# Designing a nanobody against pyrimidine utilization protein C

An isoleucine, branched and hydrophobic, sits among the prolines of a loop near the N terminus of our target, bacterial pyrimidine utilization protein C.

Target sequence: MAFEPINPPQFPTPIAPYSAGAKAGNTVYVSGVLALGEGGAVLHVGDAAAQTRHVLEVIKTTLEAAGATMADVAMNHIFLKDLADYAAFNQVYAEYFPGAKPARYCIKCELVKPDCLVEIASVAHIG

Starting nanobody (VHH): QVQLVESGGGLVQAGGSLRLSCAASGSSISDYYVGWYRQAPGKQRELVAVIYTSGSTRYADSVEGRSTISSDNAKNTVYLQLSSLKPEDTAVYYCNAVDEISSYHYLGNGYWGQGTQVTVSS

A model of the two together, with the target as the first chain:
Amino acid sequence: MAFEPINPPQFPTPIAPYSAGAKAGNTVYVSGVLALGEGGAVLHVGDAAAQTRHVLEVIKTTLEAAGATMADVAMNHIFLKDLADYAAFNQVYAEYFPGAKPARYCIKCELVKPDCLVEIASVAHIG
Amino acid sequence: QVQLVESGGGLVQAGGSLRLSCAASGSSISDYYVGWYRQAPGKQRELVAVIYTSGSTRYADSVEGRSTISSDNAKNTVYLQLSSLKPEDTAVYYCNAVDEISSYHYLGNGYWGQGTQVTVSS
């Protein structure tokens, strides 16, 4: 089997054709996460720090379901709607990666909903 | 902005069948991905079946071969036909509707019904 689908029990399995994460050997890929809630509502509108915290908590939960931790994250793909939010995003981000810093990139782009300010996709490697 | 009401649950003997209904109001169900989930006591909510806006379907392994999800757009209703029911199928069954864009994110980003109880006696 090329990979194991990872769907944390804390969340409903995605209705769209993807999993919350995928584990291939010792590598865990986490799907891009936005701060969305019930009814597709954007959470923490106007608050990039709170959206970042939500996103990273979901990533953490997904990694834990795969037997990984945030310390195993090797790469973060980061998408910001507005670079004015970079400092707020980065302050929260730093809380989640206090040790060795993973690779990352951060670009400015539109996200799938106008009030989404932050999206992150993580890749972790266990071992 | 869609409201969902599940119905068709009840008590059934093992080996029997049920058809669950998810009736939508406020919007056309055909604009949404619609999924059936179930939650047994003390267990996590799990995906059972999905029908996409294209009409294509997806099933959990636990019900594949003994379930059919379908839509009747004229009645604004999605159905889940369950057959060869087992006691392990006992759960509250929920439908969830999510527009395609919101479906990129799994954390409760759709509209949920209140659920309908299915109890399968041995």

That isoleucine is the target's Ile15. Residues are numbered sequentially along each chain, without an antibody numbering scheme. All structures here are predicted, and every verdict on binding is computed from them rather than measured.

Mutations are always in the binder and are made on the working design, the best so far. At first this is the starting nanobody, which cannot be placed on the target with confidence.

## 1. N109Y

N109Y, in CDR3, gives a poorer predicted binder. Neither version has a reliable pose, so contacts cannot explain the result.

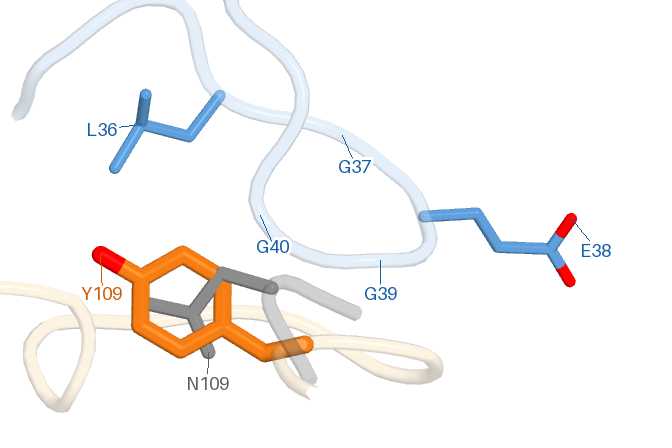
N109Y near target residues Leu36 to Gly40, with the old side chain gray, the new one orange and the target's residues blue. Here and below, any dashes link polar atoms that lie close in one sampled model; only those that persist from model to model count as bonds in the text.

## 2. V34T

For V34T, in CDR1, the predicted effect is negative. Threonine swaps one of valine's methyl groups for a hydroxyl, but the binder's placement remains too uncertain to say why that matters.

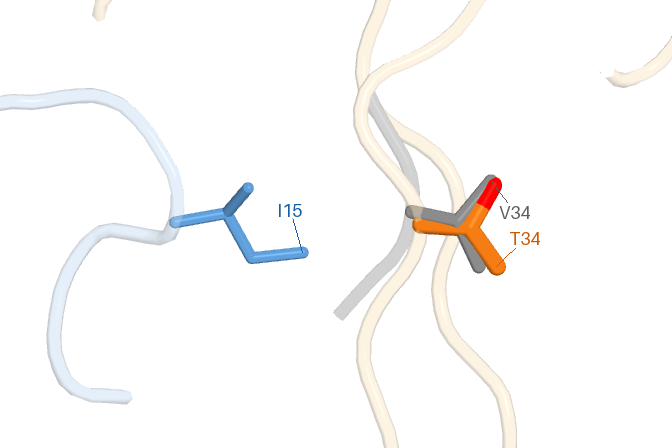
V34T with the target's Ile15.

## 3. V98Y, H105L and G110Y

With V98Y, H105L and G110Y in CDR3, the nanobody is expected to be a weaker binder. The added aromatic and aliphatic surface produces no settled interface to interpret.

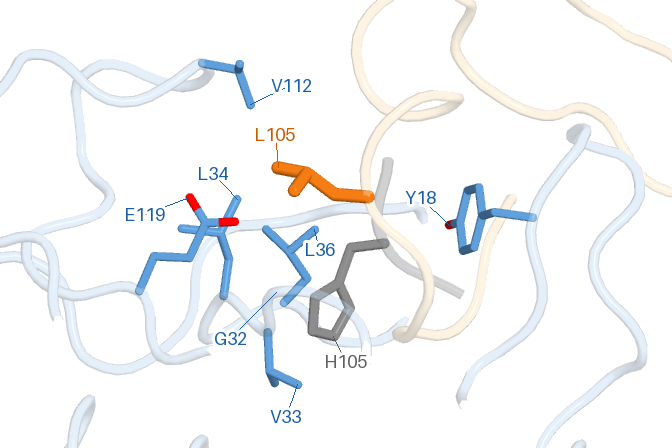
H105L among target residues including Tyr18, Leu34 and Glu119.

## 4. G35Y, Y52G and G108F

Combining G35Y in CDR1, Y52G in CDR2 and G108F in CDR3 makes a poorer predicted binder. Aromatic bulk is redistributed across the loops, again without a trustworthy pose.

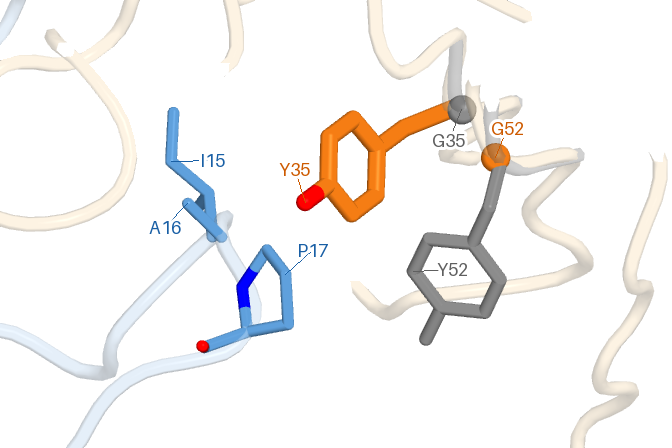
G35Y and Y52G near the target's Ile15, Ala16 and Pro17, with the old binder laid onto the new pose.

## 5. Y106W, G108K and N109Y

The CDR3 mutations Y106W, G108K and N109Y have a negative predicted effect. Larger side chains and a positive charge leave the binding mode unresolved. The starting nanobody is still the working design.

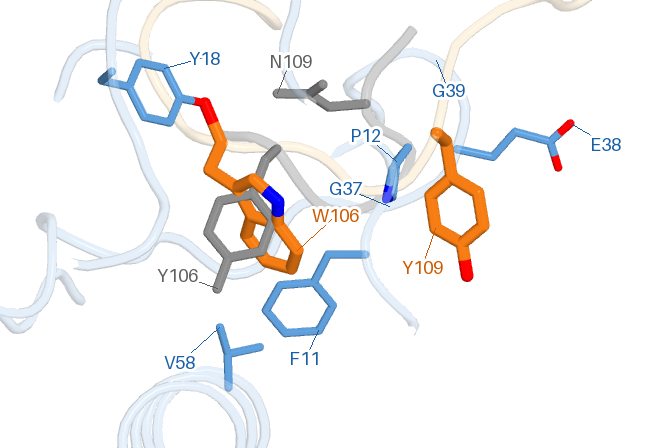
Y106W and N109Y with target residues including Phe11, Pro12, Tyr18 and Glu38.

## 6. H105S, Y106M and G108A

H105S, Y106M and G108A, all in CDR3, give a better predicted binder, which becomes the working design.

A credible pose now appears. The binder's Ser105 and Met106 make backbone hydrogen bonds to the target's Tyr18. Ser105 also lies against target Leu34 and Leu36, while Met106 nestles among Ala20, Ser31, Val33 and Val58. Flexible methionine may fit this largely nonpolar patch better than a rigid tyrosine ring. Ala108 makes no lasting contact, though it could restrain the loop. Since the mutations arrive together, none can take sole credit.

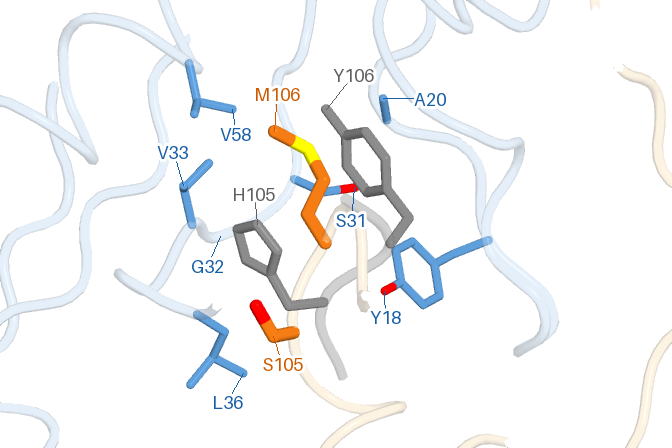
Y106M and H105S near the target's Tyr18, Ala20, Val33 and Val58, with the old binder laid onto the new pose.

## 7. N109Y

On this background, the predicted effect of N109Y is about neutral, and the mutation is not kept. Asn109 only grazes the target's Pro12, Gly37 and Glu38. Tyr109 rests on Pro12 and Glu38 and forms a main-chain hydrogen bond with Gly39. The contacts look fuller, so they do not explain the lack of gain.

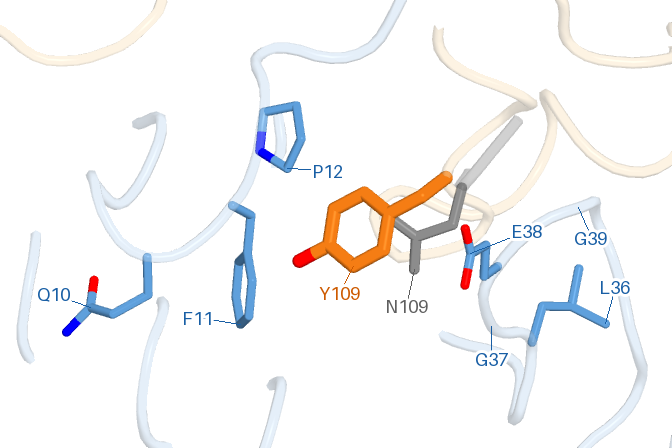
N109Y with the target's Gln10 to Pro12 and Leu36 to Gly39.

## 8. L107P

The design carrying L107P in CDR3 is expected to be a stronger binder, and it is carried forward.

Proline touches the same target residues as leucine, Phe11 and Val58, but its neighbors shift. The binder's Ser105 gains hydrogen bonds to the backbone of target Gly32 and Leu34 while leaving Leu36. Met106 trades target Ser31 for Phe11, and framework Leu47 loses target Thr13. Proline restricts the backbone, so it plausibly holds CDR3 in a shape that suits the site.

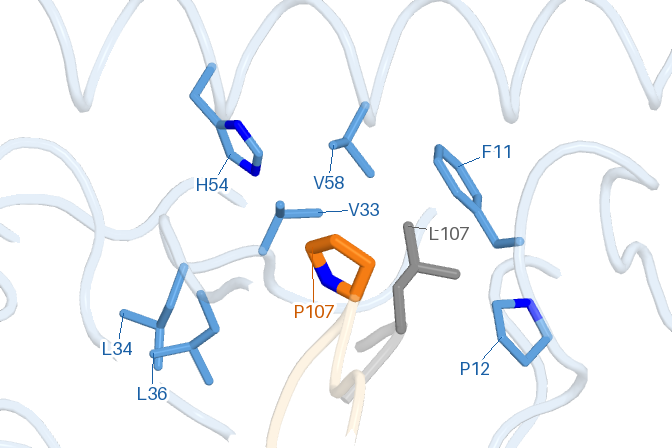
L107P among target residues including Phe11, Leu36 and Val58.

## 9. N109Y

With Pro107 in place, N109Y yields a better predicted binder and joins the working design.

Here Asn109 makes main-chain hydrogen bonds with the target's Gly39 and Gly40, whereas Tyr109 spreads over Pro12, Leu36, Gly37 and Glu38. The binder's Ser105 exchanges its bonds to target Gly32 and Leu34 for one to Glu119. Leu47 regains target Thr13, Met106 picks up Val33, and Pro107 loses Val58.

The same mutation has now been negative, neutral and positive in the predictions. Only L107P separates this design from design 7, which suggests that the broad ring pays off once the loop presents it suitably.

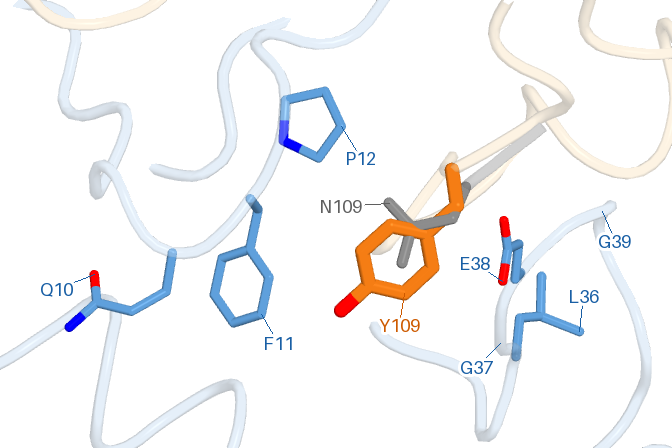
N109Y with target residues including Pro12, Leu36, Gly37 and Glu38.

## 10. Y52F, R58L and M106W

Y52F and R58L in CDR2, together with M106W in CDR3, make a far poorer predicted binder and are discarded.

Beforehand, the binder's Tyr52 hydrogen-bonds to the backbone of target Ile15 and leans on Pro17, while Arg58 bonds to the backbone of Ile15 and Ala16. Phenylalanine and leucine lack those polar groups and merely brush the loop. Trp106 keeps methionine's contacts and adds target Pro8, Ser31 and Val58, but Pro107 loses target Leu36. The missing tyrosine hydroxyl or crowding by tryptophan could be responsible, though no mutation is isolated.

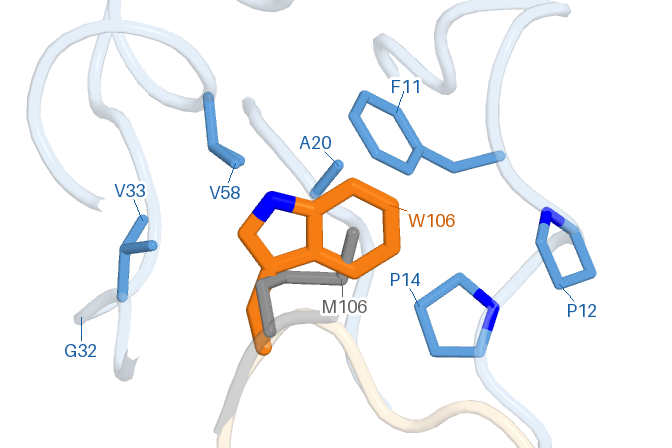
M106W among target residues including Phe11, Pro14, Ala20 and Val58.

## 11. V98H, S102E and S103I

The predicted effect of V98H, S102E and S103I in CDR3 is strongly negative, so the working design stands.

In that design, Val98 touches the target's Ile15, Ser102 hydrogen-bonds to Lys113, and Ser103 makes a backbone hydrogen bond to Tyr18. The variant has no dependable pose. Glutamate might seem a natural partner for lysine, but all three replacements are larger and may simply not fit together.

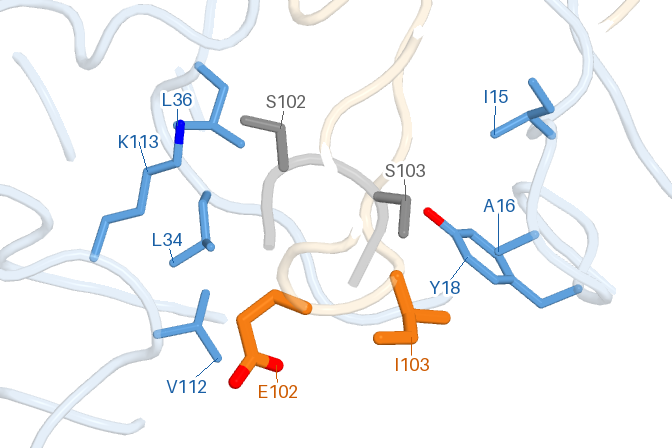
S103I and S102E near the target's Tyr18, Val112 and Lys113, with the variant laid onto the earlier design's pose.

## 12. D99L, S105D and Y109V

After D99L, S105D and Y109V in CDR3, the nanobody is expected to be a much weaker binder. The mutations are dropped.

Again the pose becomes uncertain. The binder's Asp99 only skims target Gly39 and Lys113, but Ser105 hydrogen-bonds to Glu119, so aspartate there could bring like charges together. Valine is also probably too short to cover the surface under Tyr109. Either could contribute.

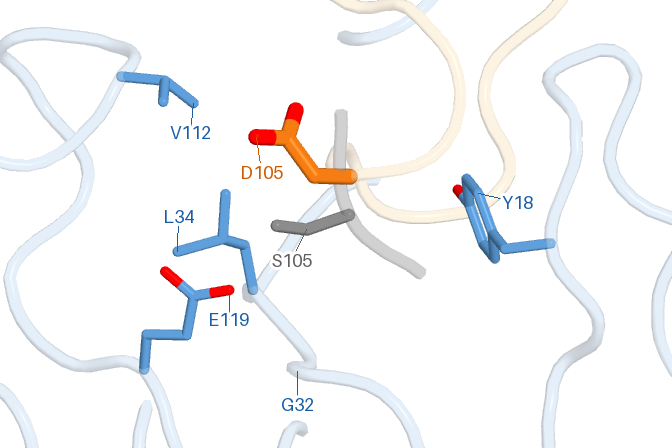
S105D near the target's Tyr18, Leu34 and Glu119, with the variant laid onto the earlier design's pose.

## 13. V98I

V98I, at the base of CDR3, has a positive predicted effect and is kept. Both side chains contact the target's Ile15, and isoleucine's extra carbon may fill the space beside it more snugly. Meanwhile the binder's Ala108 gains contact with target Pro14, and Tyr52 loses Pro17.

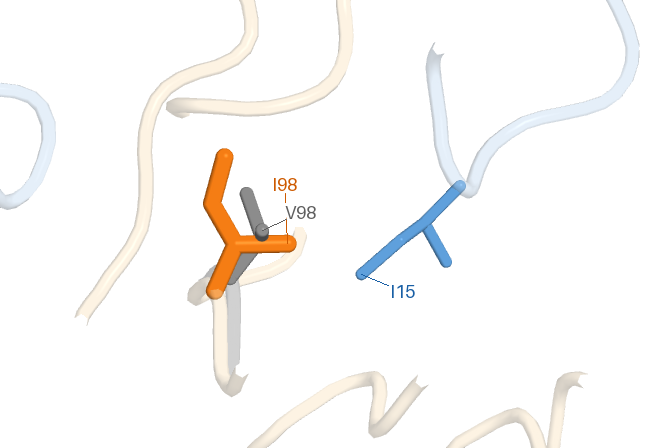
V98I beside the target's Ile15.

## 14. I29V, R58W and S103A

I29V in CDR1, R58W in CDR2 and S103A in CDR3 produce a better predicted binder, the new working design.

Position 29 has no consistent target contact before or after. Trp58 has none either, giving up arginine's hydrogen bonds to the backbone of target Ile15 and Ala16. Ala103 retains the backbone bond to Tyr18.

Elsewhere, the binder's Leu47 reaches target Ile15, and Tyr104 moves from Val112 to Ala16 and Pro17. Ile98 loses target Ile15, and Ser105 loses Leu34. This repacking may underlie the gain, but it cannot be assigned to one mutation. The Arg58 bonds appear dispensable, so their loss alone is an unlikely explanation for design 10.

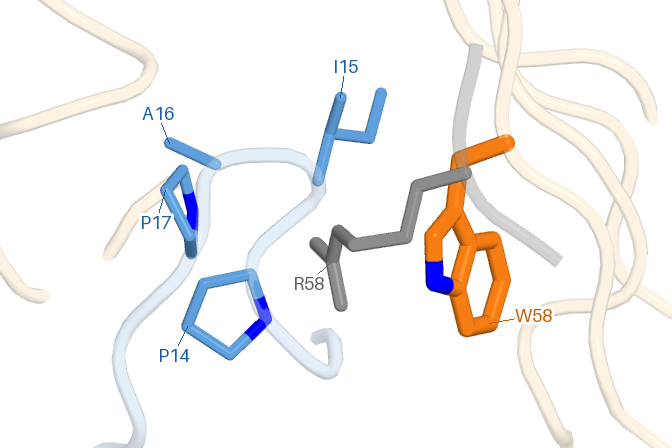
R58W with the target's Pro14 to Pro17.

## 15. G110S

G110S in CDR3 gives a far poorer predicted binder and is not kept.

Gly110 forms a main-chain hydrogen bond with the target's Gly39, whereas serine only grazes Glu38. The binder's Tyr37 and Leu47 also lose target Ile15, and Tyr109 loses Leu36. Glycine probably permits a backbone shape or close approach that even a small side chain disturbs.

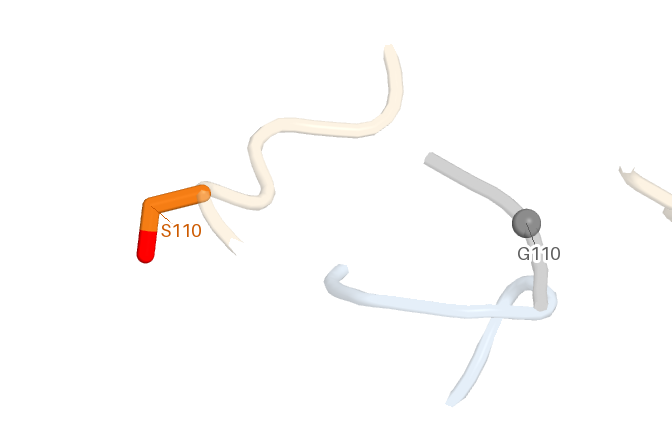
G110S with the old binder laid onto the new pose and no target residue near enough to draw.

## The resulting nanobody

Design 14 is the best overall, a far better predicted binder than the start, with a confidently modelled interface. It carries I29V, R58W, V98I, S103A, H105S, Y106M, L107P, G108A and N109Y.

Final sequence: QVQLVESGGGLVQAGGSLRLSCAASGSSVSDYYVGWYRQAPGKQRELVAVIYTSGSTWYADSVEGRSTISSDNAKNTVYLQLSSLKPEDTAVYYCNAIDEISAYSMPAYGYWGQGTQVTVSS

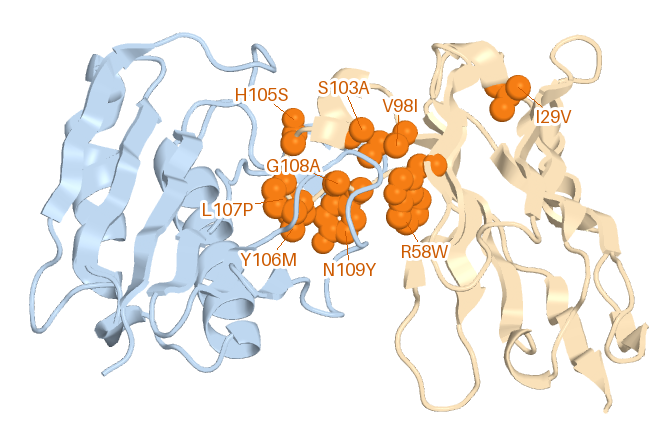
The final complex, with the target pale blue, the binder pale orange and side chains that differ from the start as orange spheres.

## What this target wants

The predictions favor aromatic and aliphatic side chains around the target's Ile15, supplied by the binder's Tyr33, Tyr37, Leu47, Val50 and Tyr52. Tyr37 and Tyr52 also hydrogen-bond to that target loop's backbone, and Tyr104 covers its Ala16 and Pro17.

In CDR3, they favor isoleucine at 98 and small residues at 103 and 105, which make backbone hydrogen bonds to target Tyr18. Hydrophobic Ile101 and polar Ser102 meet target Lys113. A flexible, nonpolar Met106 and a rigid Pro107 lie against target Phe11. With that proline present, tyrosine is favored at 109, spanning target Pro12 and Leu36 to Glu38, followed by glycine at 110.

The clearest thing to avoid is replacing Gly110, since even serine carries a large predicted cost. With less certainty, because the mutations came in groups, the predictions also disfavor removing Tyr52's hydroxyl, tryptophan at 106, aspartate at 105, valine at 109, histidine at 98 and larger side chains at 102 and 103.